Substitutions in a minibinder against a ThiS family protein

The target is a ThiS family protein from Planctomycetaceae.

Target sequence: MSVRVEFLGIPRERAGVGSVTVEAKTLGDAIEQLRQMLPEFAADCLQDGELRRGYLASINGIMFTTEARMPLRSGDTLMILSADVGG

Starting binder sequence: SKITVAVVDEEGYVSLVRLVDGDLRLTRGPKLSPPSPTVSLVIEAEDATEEAIERVARLIHEEFGVDEEEVAEAIRSAKPTKYAKFKRVR

Here is the predicted structure of the unmutated complex.
Amino acid sequence: MSVRVEFLGIPRERAGVGSVTVEAKTLGDAIEQLRQMLPEFAADCLQDGELRRGYLASINGIMFTTEARMPLRSGDTLMILSADVGG
Amino acid sequence: SKITVAVVDEEGYVSLVRLVDGDLRLTRGPKLSPPSPTVSLVIEAEDATEEAIERVARLIHEEFGVDEEEVAEAIRSAKPTKYAKFKRVR
């Protein structure tokens, strides 16, 4: 399951890149891959293997979710975002 | 042209406005924060043409009531990210 992950705002700044590709079957799998690949992103945007409060994921620009068991399919685009201007 | 804007309205609800290669979409999302007297934007822009900027700014004005030209100027100043807060004008 090849999934493109894009970042907006603070997640982008911490990831240091605009996007990465991960192999994931669920949102939780994708978050774990991001934790391993991007330590600064993980330190500031994740807690206990989940997105911190104030962050969410968008799947294909059509829905928002934080559910780790949310299924992902090959070719999906996941966007990690925060609209918090302070941080 | 790629323009992505996350908008948090005065009620604290997040929306995502995205224009990619002429395809402009608005997706409404959940409550993200407490109410605020301002509409907050997180803007990311890449290779944005004036036409693309105007389309996005007009949509944001129509949907969220913030000044169209102030939004357009905020998009122009993104490098690549810009954070901005606006008051509703209507």

All structures and binding outcomes here are computed predictions, and none comes from an experiment.

1. The first mutant carries V8T in strand 1 of the binder, where V8 rests against target A83. Given this substitution, the binder is predicted to bind better. T8 keeps the contact and adds a hydrogen bond to the A83 backbone, and binder V14 now reaches A83 too. Threonine probably helps by offering a hydroxyl in a valine-like shape. This mutant becomes the parent sequence, the best design so far.

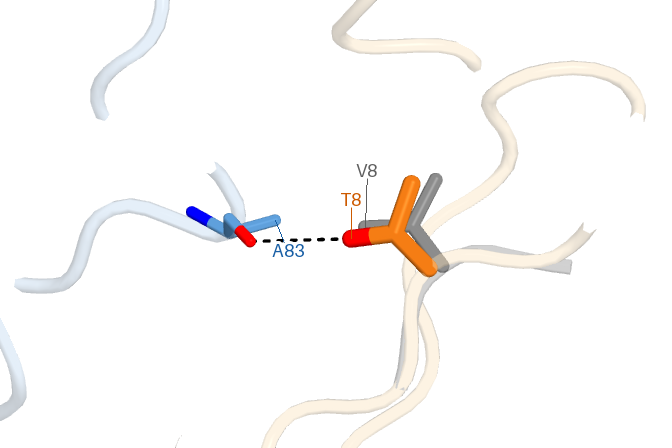
V8T beside target A83, with the old side chain in gray, the new one in orange and the target in blue. Each close-up shows one of several predicted models, with close polar atoms joined by dashes; the text goes by what most predictions agree on, which may be fewer bonds.

2. This mutant combines R28P, S33L and E44G. Loop residues R28 and S33 graze target F64 and D84 respectively, while E44 in strand 4 forms a salt bridge with target R12. With these substitutions, the predicted complex stays about as strong as before. L33 settles against target A83 and D84, but G44 gives up the salt bridge, so gain and loss may cancel. The parent sequence is unchanged.

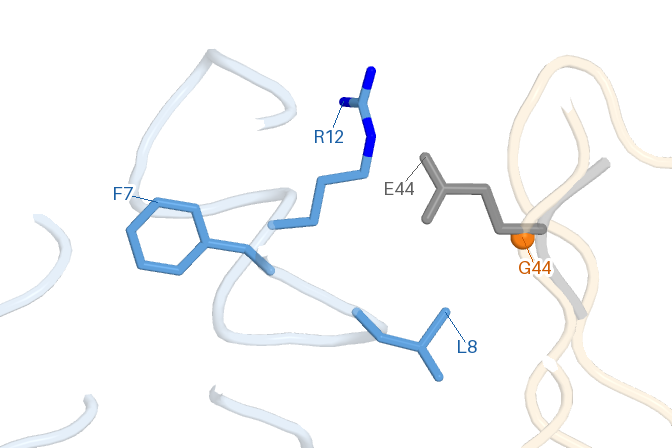
E44G with target F7, L8 and R12.

3. Here S33L is paired with F86L. S33 only brushes target D84, and F86 in strand 5 has no lasting target contact. Applied to the parent sequence, the pair is predicted to favor binding. L33 lies against target A83 and D84, while L86 stays off the interface. Leucine's larger nonpolar surface at 33 is a plausible cause, though neither substitution is tested alone. Both are carried forward.

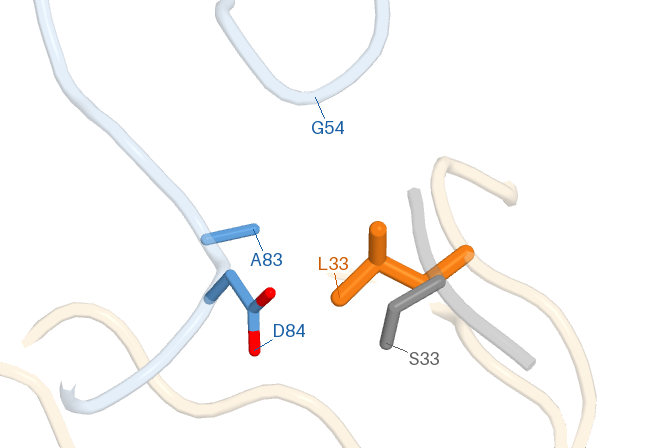
S33L with target G54, A83 and D84.

4. R28H and L33I alter loop residues that respectively skim target F64 and lean on target A83 and D84. Their predicted effect on binding is neutral. H28 remains marginal, and I33 only grazes target G54 and A83, so leucine's exact fit appears dispensable. The parent sequence stays.

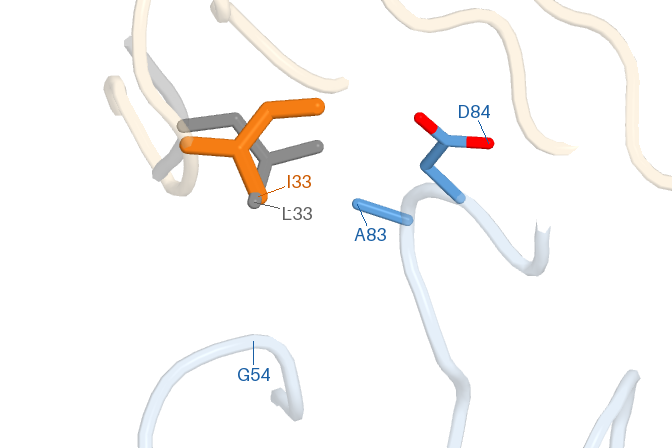
L33I with target G54, A83 and D84.

5. G29A and L32F enlarge two residues in the same loop. G29 brushes target F64, and L32 sits against target G54, Y55, L56 and A83. With both, the binder is expected to bind worse. A29 gains contact with F64, but F32 has no steady partner and binder P30 loses target L56. The ring may not fit the leucine's site, or alanine may restrict the loop. Neither is kept.

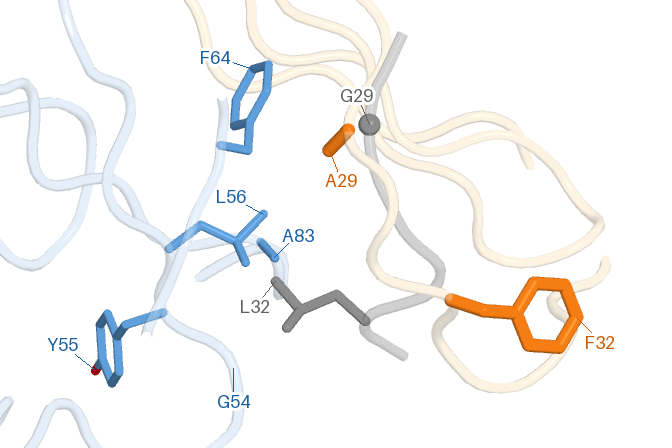
L32F and G29A with target G54, Y55, L56, F64 and A83.

6. The next mutant has L33N and V42R. L33 contacts target A83 and D84, and V42 in strand 4 contacts target L8. Owing to these substitutions, the modelled complex weakens greatly. N33 and R42 hydrogen-bond to the backbones of A83 and D84 respectively, but their earlier packing disappears, as does that of binder T4 on target L8. The new bonds apparently cannot repay the lost nonpolar contact. The mutant is dropped.

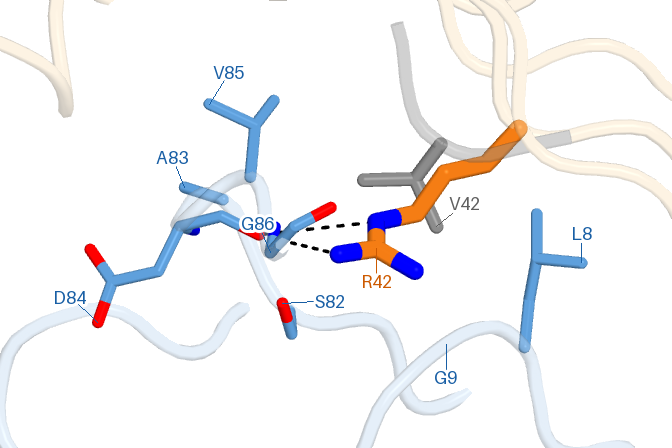
V42R with target L8, G9 and S82 through G86.

7. I53V and H61S change helix 1, at positions without steady target contact. Applied to the parent sequence, they are predicted to be binding-neutral. The new residues also stay clear of the target, which probably explains the result. Neither is adopted.

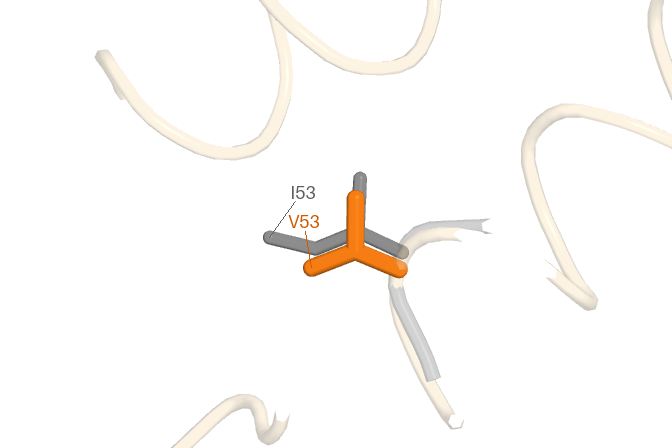
I53V, with no target residue close enough to draw.

8. R28P and E44G return, now with A84V in strand 5. R28 grazes target F64, E44 pairs with target R12, and A84 grazes target V85. The predicted effect on binding is a reduction. The salt bridge goes, binder Y83 loses its hydrogen bond to the target I10 backbone, and binder K85 leaves V85, despite some new contacts elsewhere. Mutant 2 tolerates the first two substitutions, so A84V may be disturbing strand 5. The parent sequence stands.

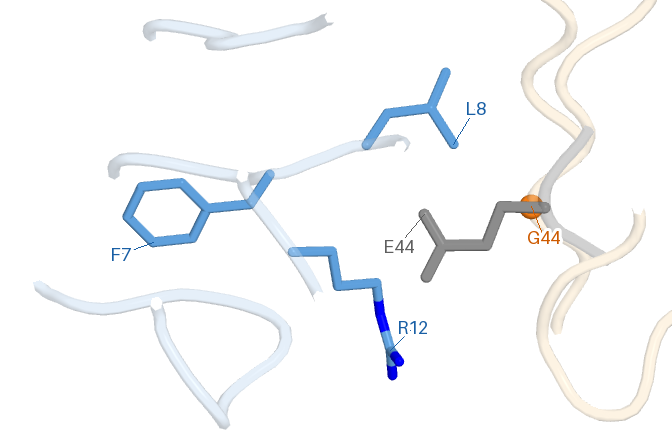
E44G with target F7, L8 and R12.

9. This mutant joins D23E, E44G and K82G. Of the old residues, only E44 holds a steady contact, with target R12. Given all three, the binder is predicted to bind better. E23 and G82 stay off the target, G44 just brushes target L8, and binder V42 gains target A83. The contacts do not clearly explain the gain, but the salt bridge is evidently not essential. All three enter the parent sequence.

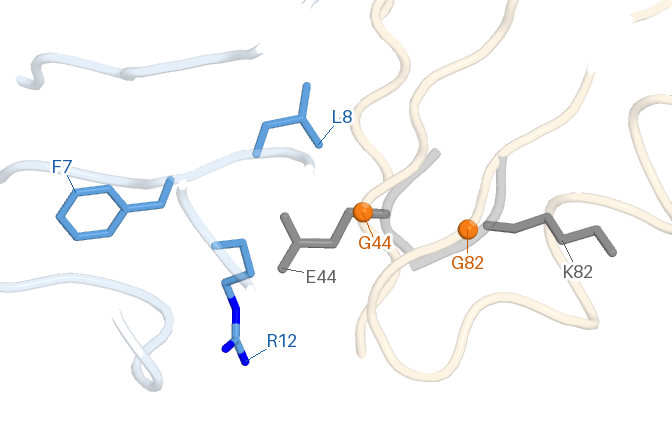
E44G and K82G with target F7, L8 and R12.

10. R28M and L41Y replace residues that lightly touch target F64 and V85 respectively. With them, the predicted complex weakens sharply. M28 remains marginal, Y41 makes no steady contact, and binder Y83 loses target G9, although strand 2 gains contacts. Other mutants tolerate changes at 28, so the bulky tyrosine in strand 4 is the likelier cause. The mutant is discarded.

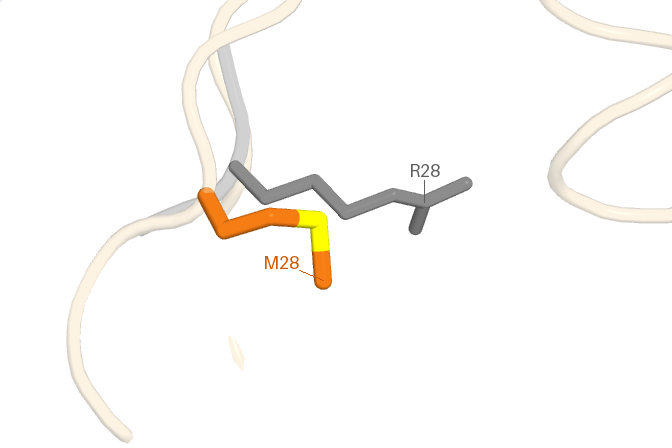
R28M, with no target residue near enough to show.

11. T81W and K85Y both lie in strand 5, where T81 meets target G9 and E13 and K85 meets target V85. Together they strongly disfavor predicted binding. Y85 keeps V85 and adds a hydrogen bond to target D84, but W81 only skims target R12 and E13. Tryptophan may be too large for threonine's site. Neither is retained.

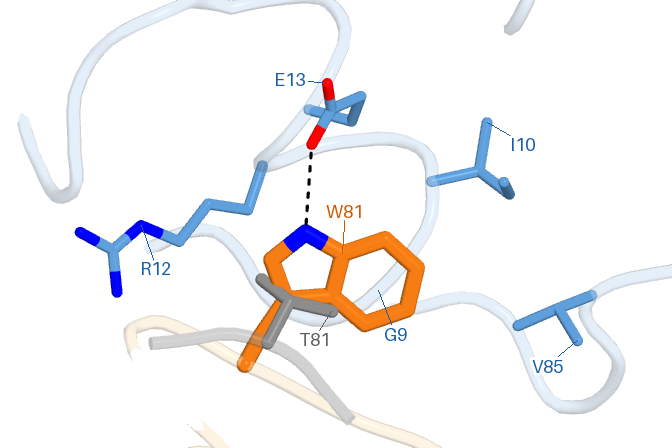
T81W with target G9, I10, R12, E13 and V85.

12. P80E changes a loop proline that grazes target R12. The predicted effect on binding is a large reduction. E80 forms no salt bridge or other steady contact. Strand 2 gains contacts, while binder T4, V42 and Y83 lose target L8, A83 and V85 respectively. Proline's rigidity may help position the neighboring strand 5, and it stays.

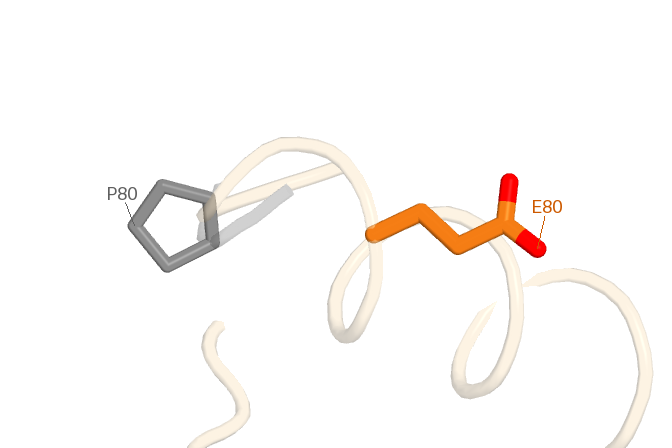
P80E, with the old binder laid onto the new pose and no target residue close enough to draw.

13. L16K alters strand 2, where L16 lies against target F64 and M79. Given this substitution, the binder is predicted to bind far worse. The model cannot place it on the target with confidence, probably because burying a charge against these nonpolar side chains is costly. L16 is retained.

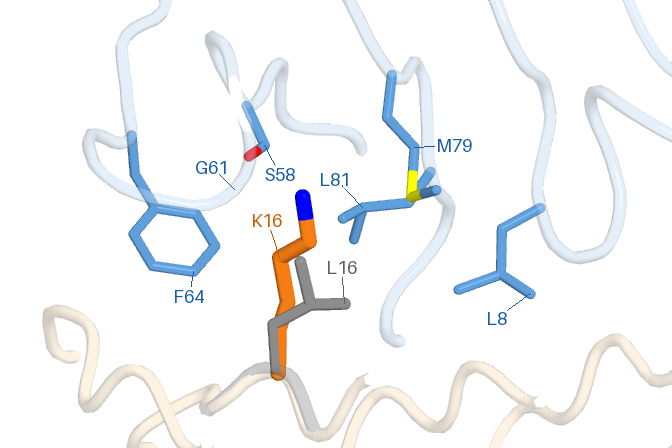
L16K laid onto the earlier design's pose, with target L8, S58, G61, F64, M79 and L81.

14. V42I adds one carbon to a side chain touching target L8 and A83. Owing to this substitution, the modelled complex weakens greatly. I42 keeps both partners and reaches target V85, but binder T4 loses L8 and binder Y83 loses target G9. The site seems tight enough that extra bulk displaces other contacts, which also fits the arginine in mutant 6. V42 stays.

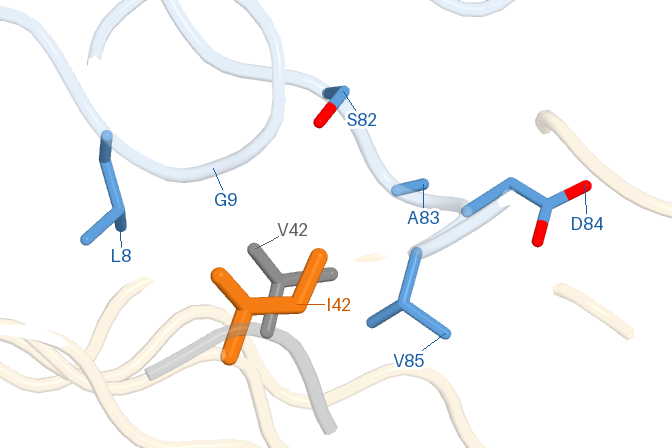
V42I with target L8, G9 and S82 through V85.

15. I43Q changes a strand 4 residue that only brushes target L8. Applied to the parent sequence, it is predicted to disfavor binding strongly. Q43 brushes L8 just as lightly, and binder K85 even gains a salt bridge to target D84. The contacts do not explain the loss; isoleucine may support the binder's own fold. I43 is kept.

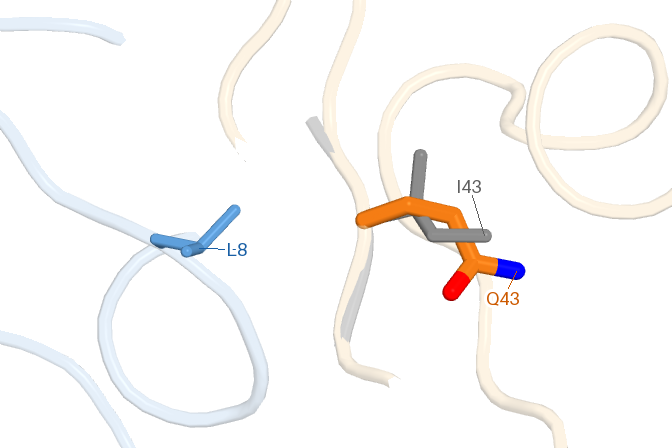
I43Q beside target L8.

16. This mutant carries T8V, L33S and G44D. In the parent sequence T8 now only grazes target A83, L33 contacts target A83 and D84, and G44 skims target L8. The predicted effect on binding is a steep reduction. V8 rests on A83 and D44 forms a salt bridge with target R12, but S33 loses contact and binder T4 leaves L8. Restoring the charge pair seemingly cannot offset undoing two earlier substitutions. The mutant is set aside.

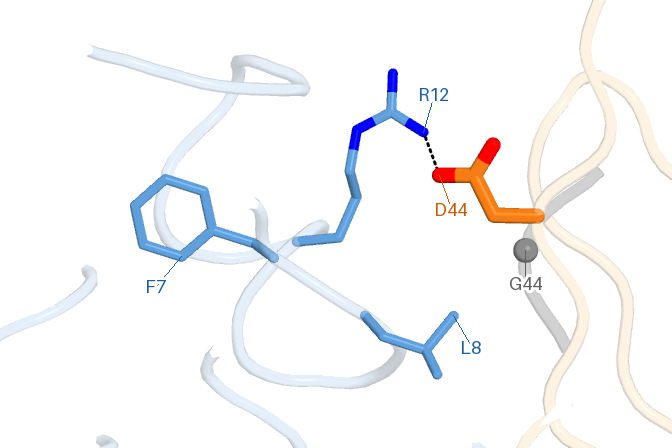
G44D with target F7, L8 and R12.

17. T27L and P30F come next. T27 in strand 3 hydrogen-bonds to the backbone of target G61 and touches target I62 and F64, while loop residue P30 touches target L56 and F64. With both substitutions, the binder is expected to bind better. L27 gives up the hydrogen bond but spans target I62, M63 and F64, and F30 adds target T66 to proline's partners. Binder V14 also gains target L56 and A83. Fuller coverage of this largely nonpolar patch probably explains the gain, though the credit cannot be divided. Both join the parent sequence.

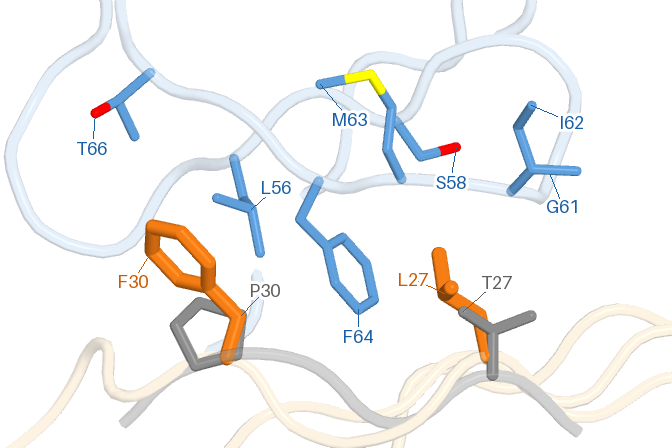
T27L and P30F with target L56, S58, G61 through F64, and T66.

18. This mutant combines T4D, L33S and T81P. T4 in strand 1 touches target L8 and M79, L33 touches target A83 and D84, and T81 touches target G9 and E13. With these substitutions, the predicted complex weakens sharply. P81 keeps its partners, but D4 loses L8, S33 makes only glancing contact, and binder F30 and V42 lose target T66 and A83 respectively. A charge beside nonpolar residues and a smaller side chain at 33 may both contribute. None is kept.

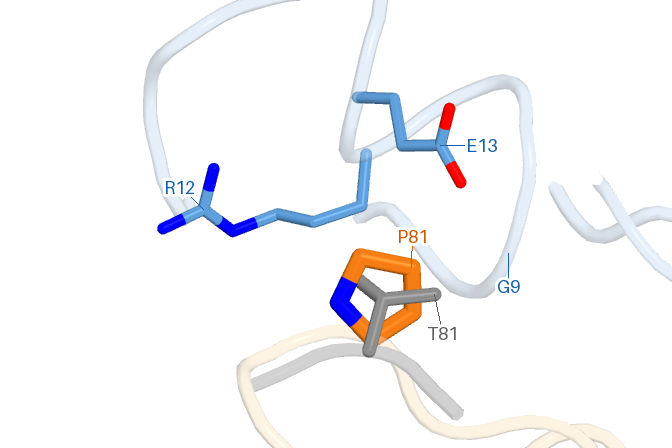
T81P with target G9, R12 and E13.

19. K2E, R18E and Y83W come together here. K2 and R18 each form a salt bridge with target E6, and K2 also lies near target R4. Y83 touches target G9, E13 and V85 and hydrogen-bonds to E13 and the target I10 backbone. Applied to the parent sequence, the set strongly disfavors predicted binding. No reliable arrangement of the complex emerges. The glutamates probably repel E6, and tryptophan lacks tyrosine's hydroxyl, but these causes cannot be separated. The parent sequence stands.

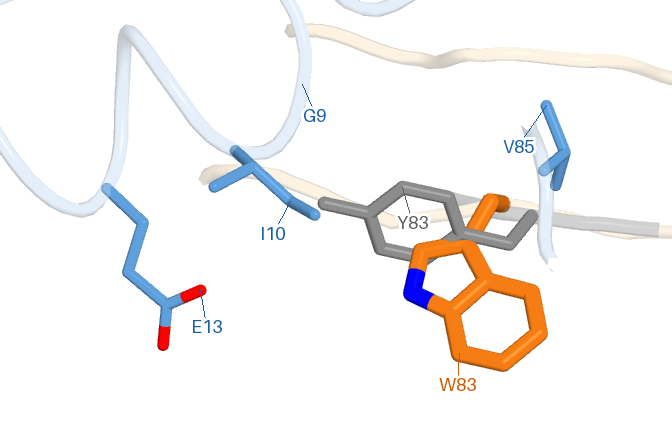
Y83W with target G9, I10, E13 and V85.

The best design overall is mutant 17, which carries V8T, D23E, T27L, P30F, S33L, E44G, K82G and F86L. It is predicted to bind far better than the starting binder, with a confidently modelled interface.

Final binder sequence: SKITVAVTDEEGYVSLVRLVDGELRLLRGFKLLPPSPTVSLVIGAEDATEEAIERVARLIHEEFGVDEEEVAEAIRSAKPTGYAKLKRVR

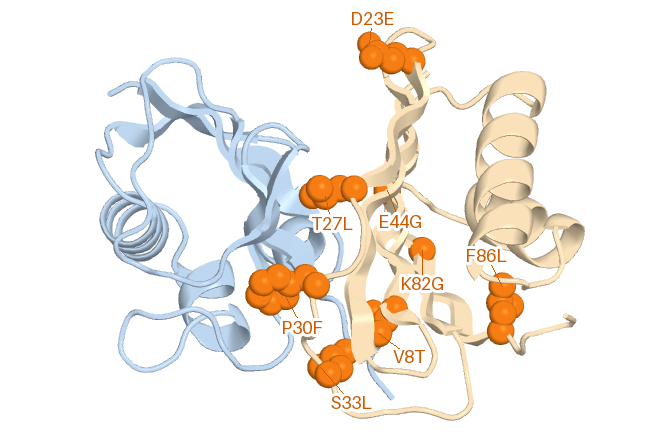
The final complex, with the target in pale blue, the binder in pale orange and the side chains that differ from the start as orange spheres.

The predictions favor nonpolar coverage of target L56, I62, M63, F64 and M79, supplied by binder V14, L16, L27, F30 and L32. Around target L8, A83 and D84 they favor close fit: threonine at binder positions 4 and 8, leucine or isoleucine at 33, and valine at 42. The best design also keeps positive side chains at 2 and 18 facing target E6, T81 and the hydrogen-bonding Y83 by target G9, I10 and E13, and K85 against target V85. A salt bridge to target R12 appears dispensable.

The predictions argue against a charge at binder position 16, extra bulk at 42, and replacing I43 or P80, even though those two scarcely touch the target. Less certainly, because the substitutions come in groups, they disfavor large rings at 32, 41 and 81, small polar residues at 33, and acidic residues at 2, 4 and 18.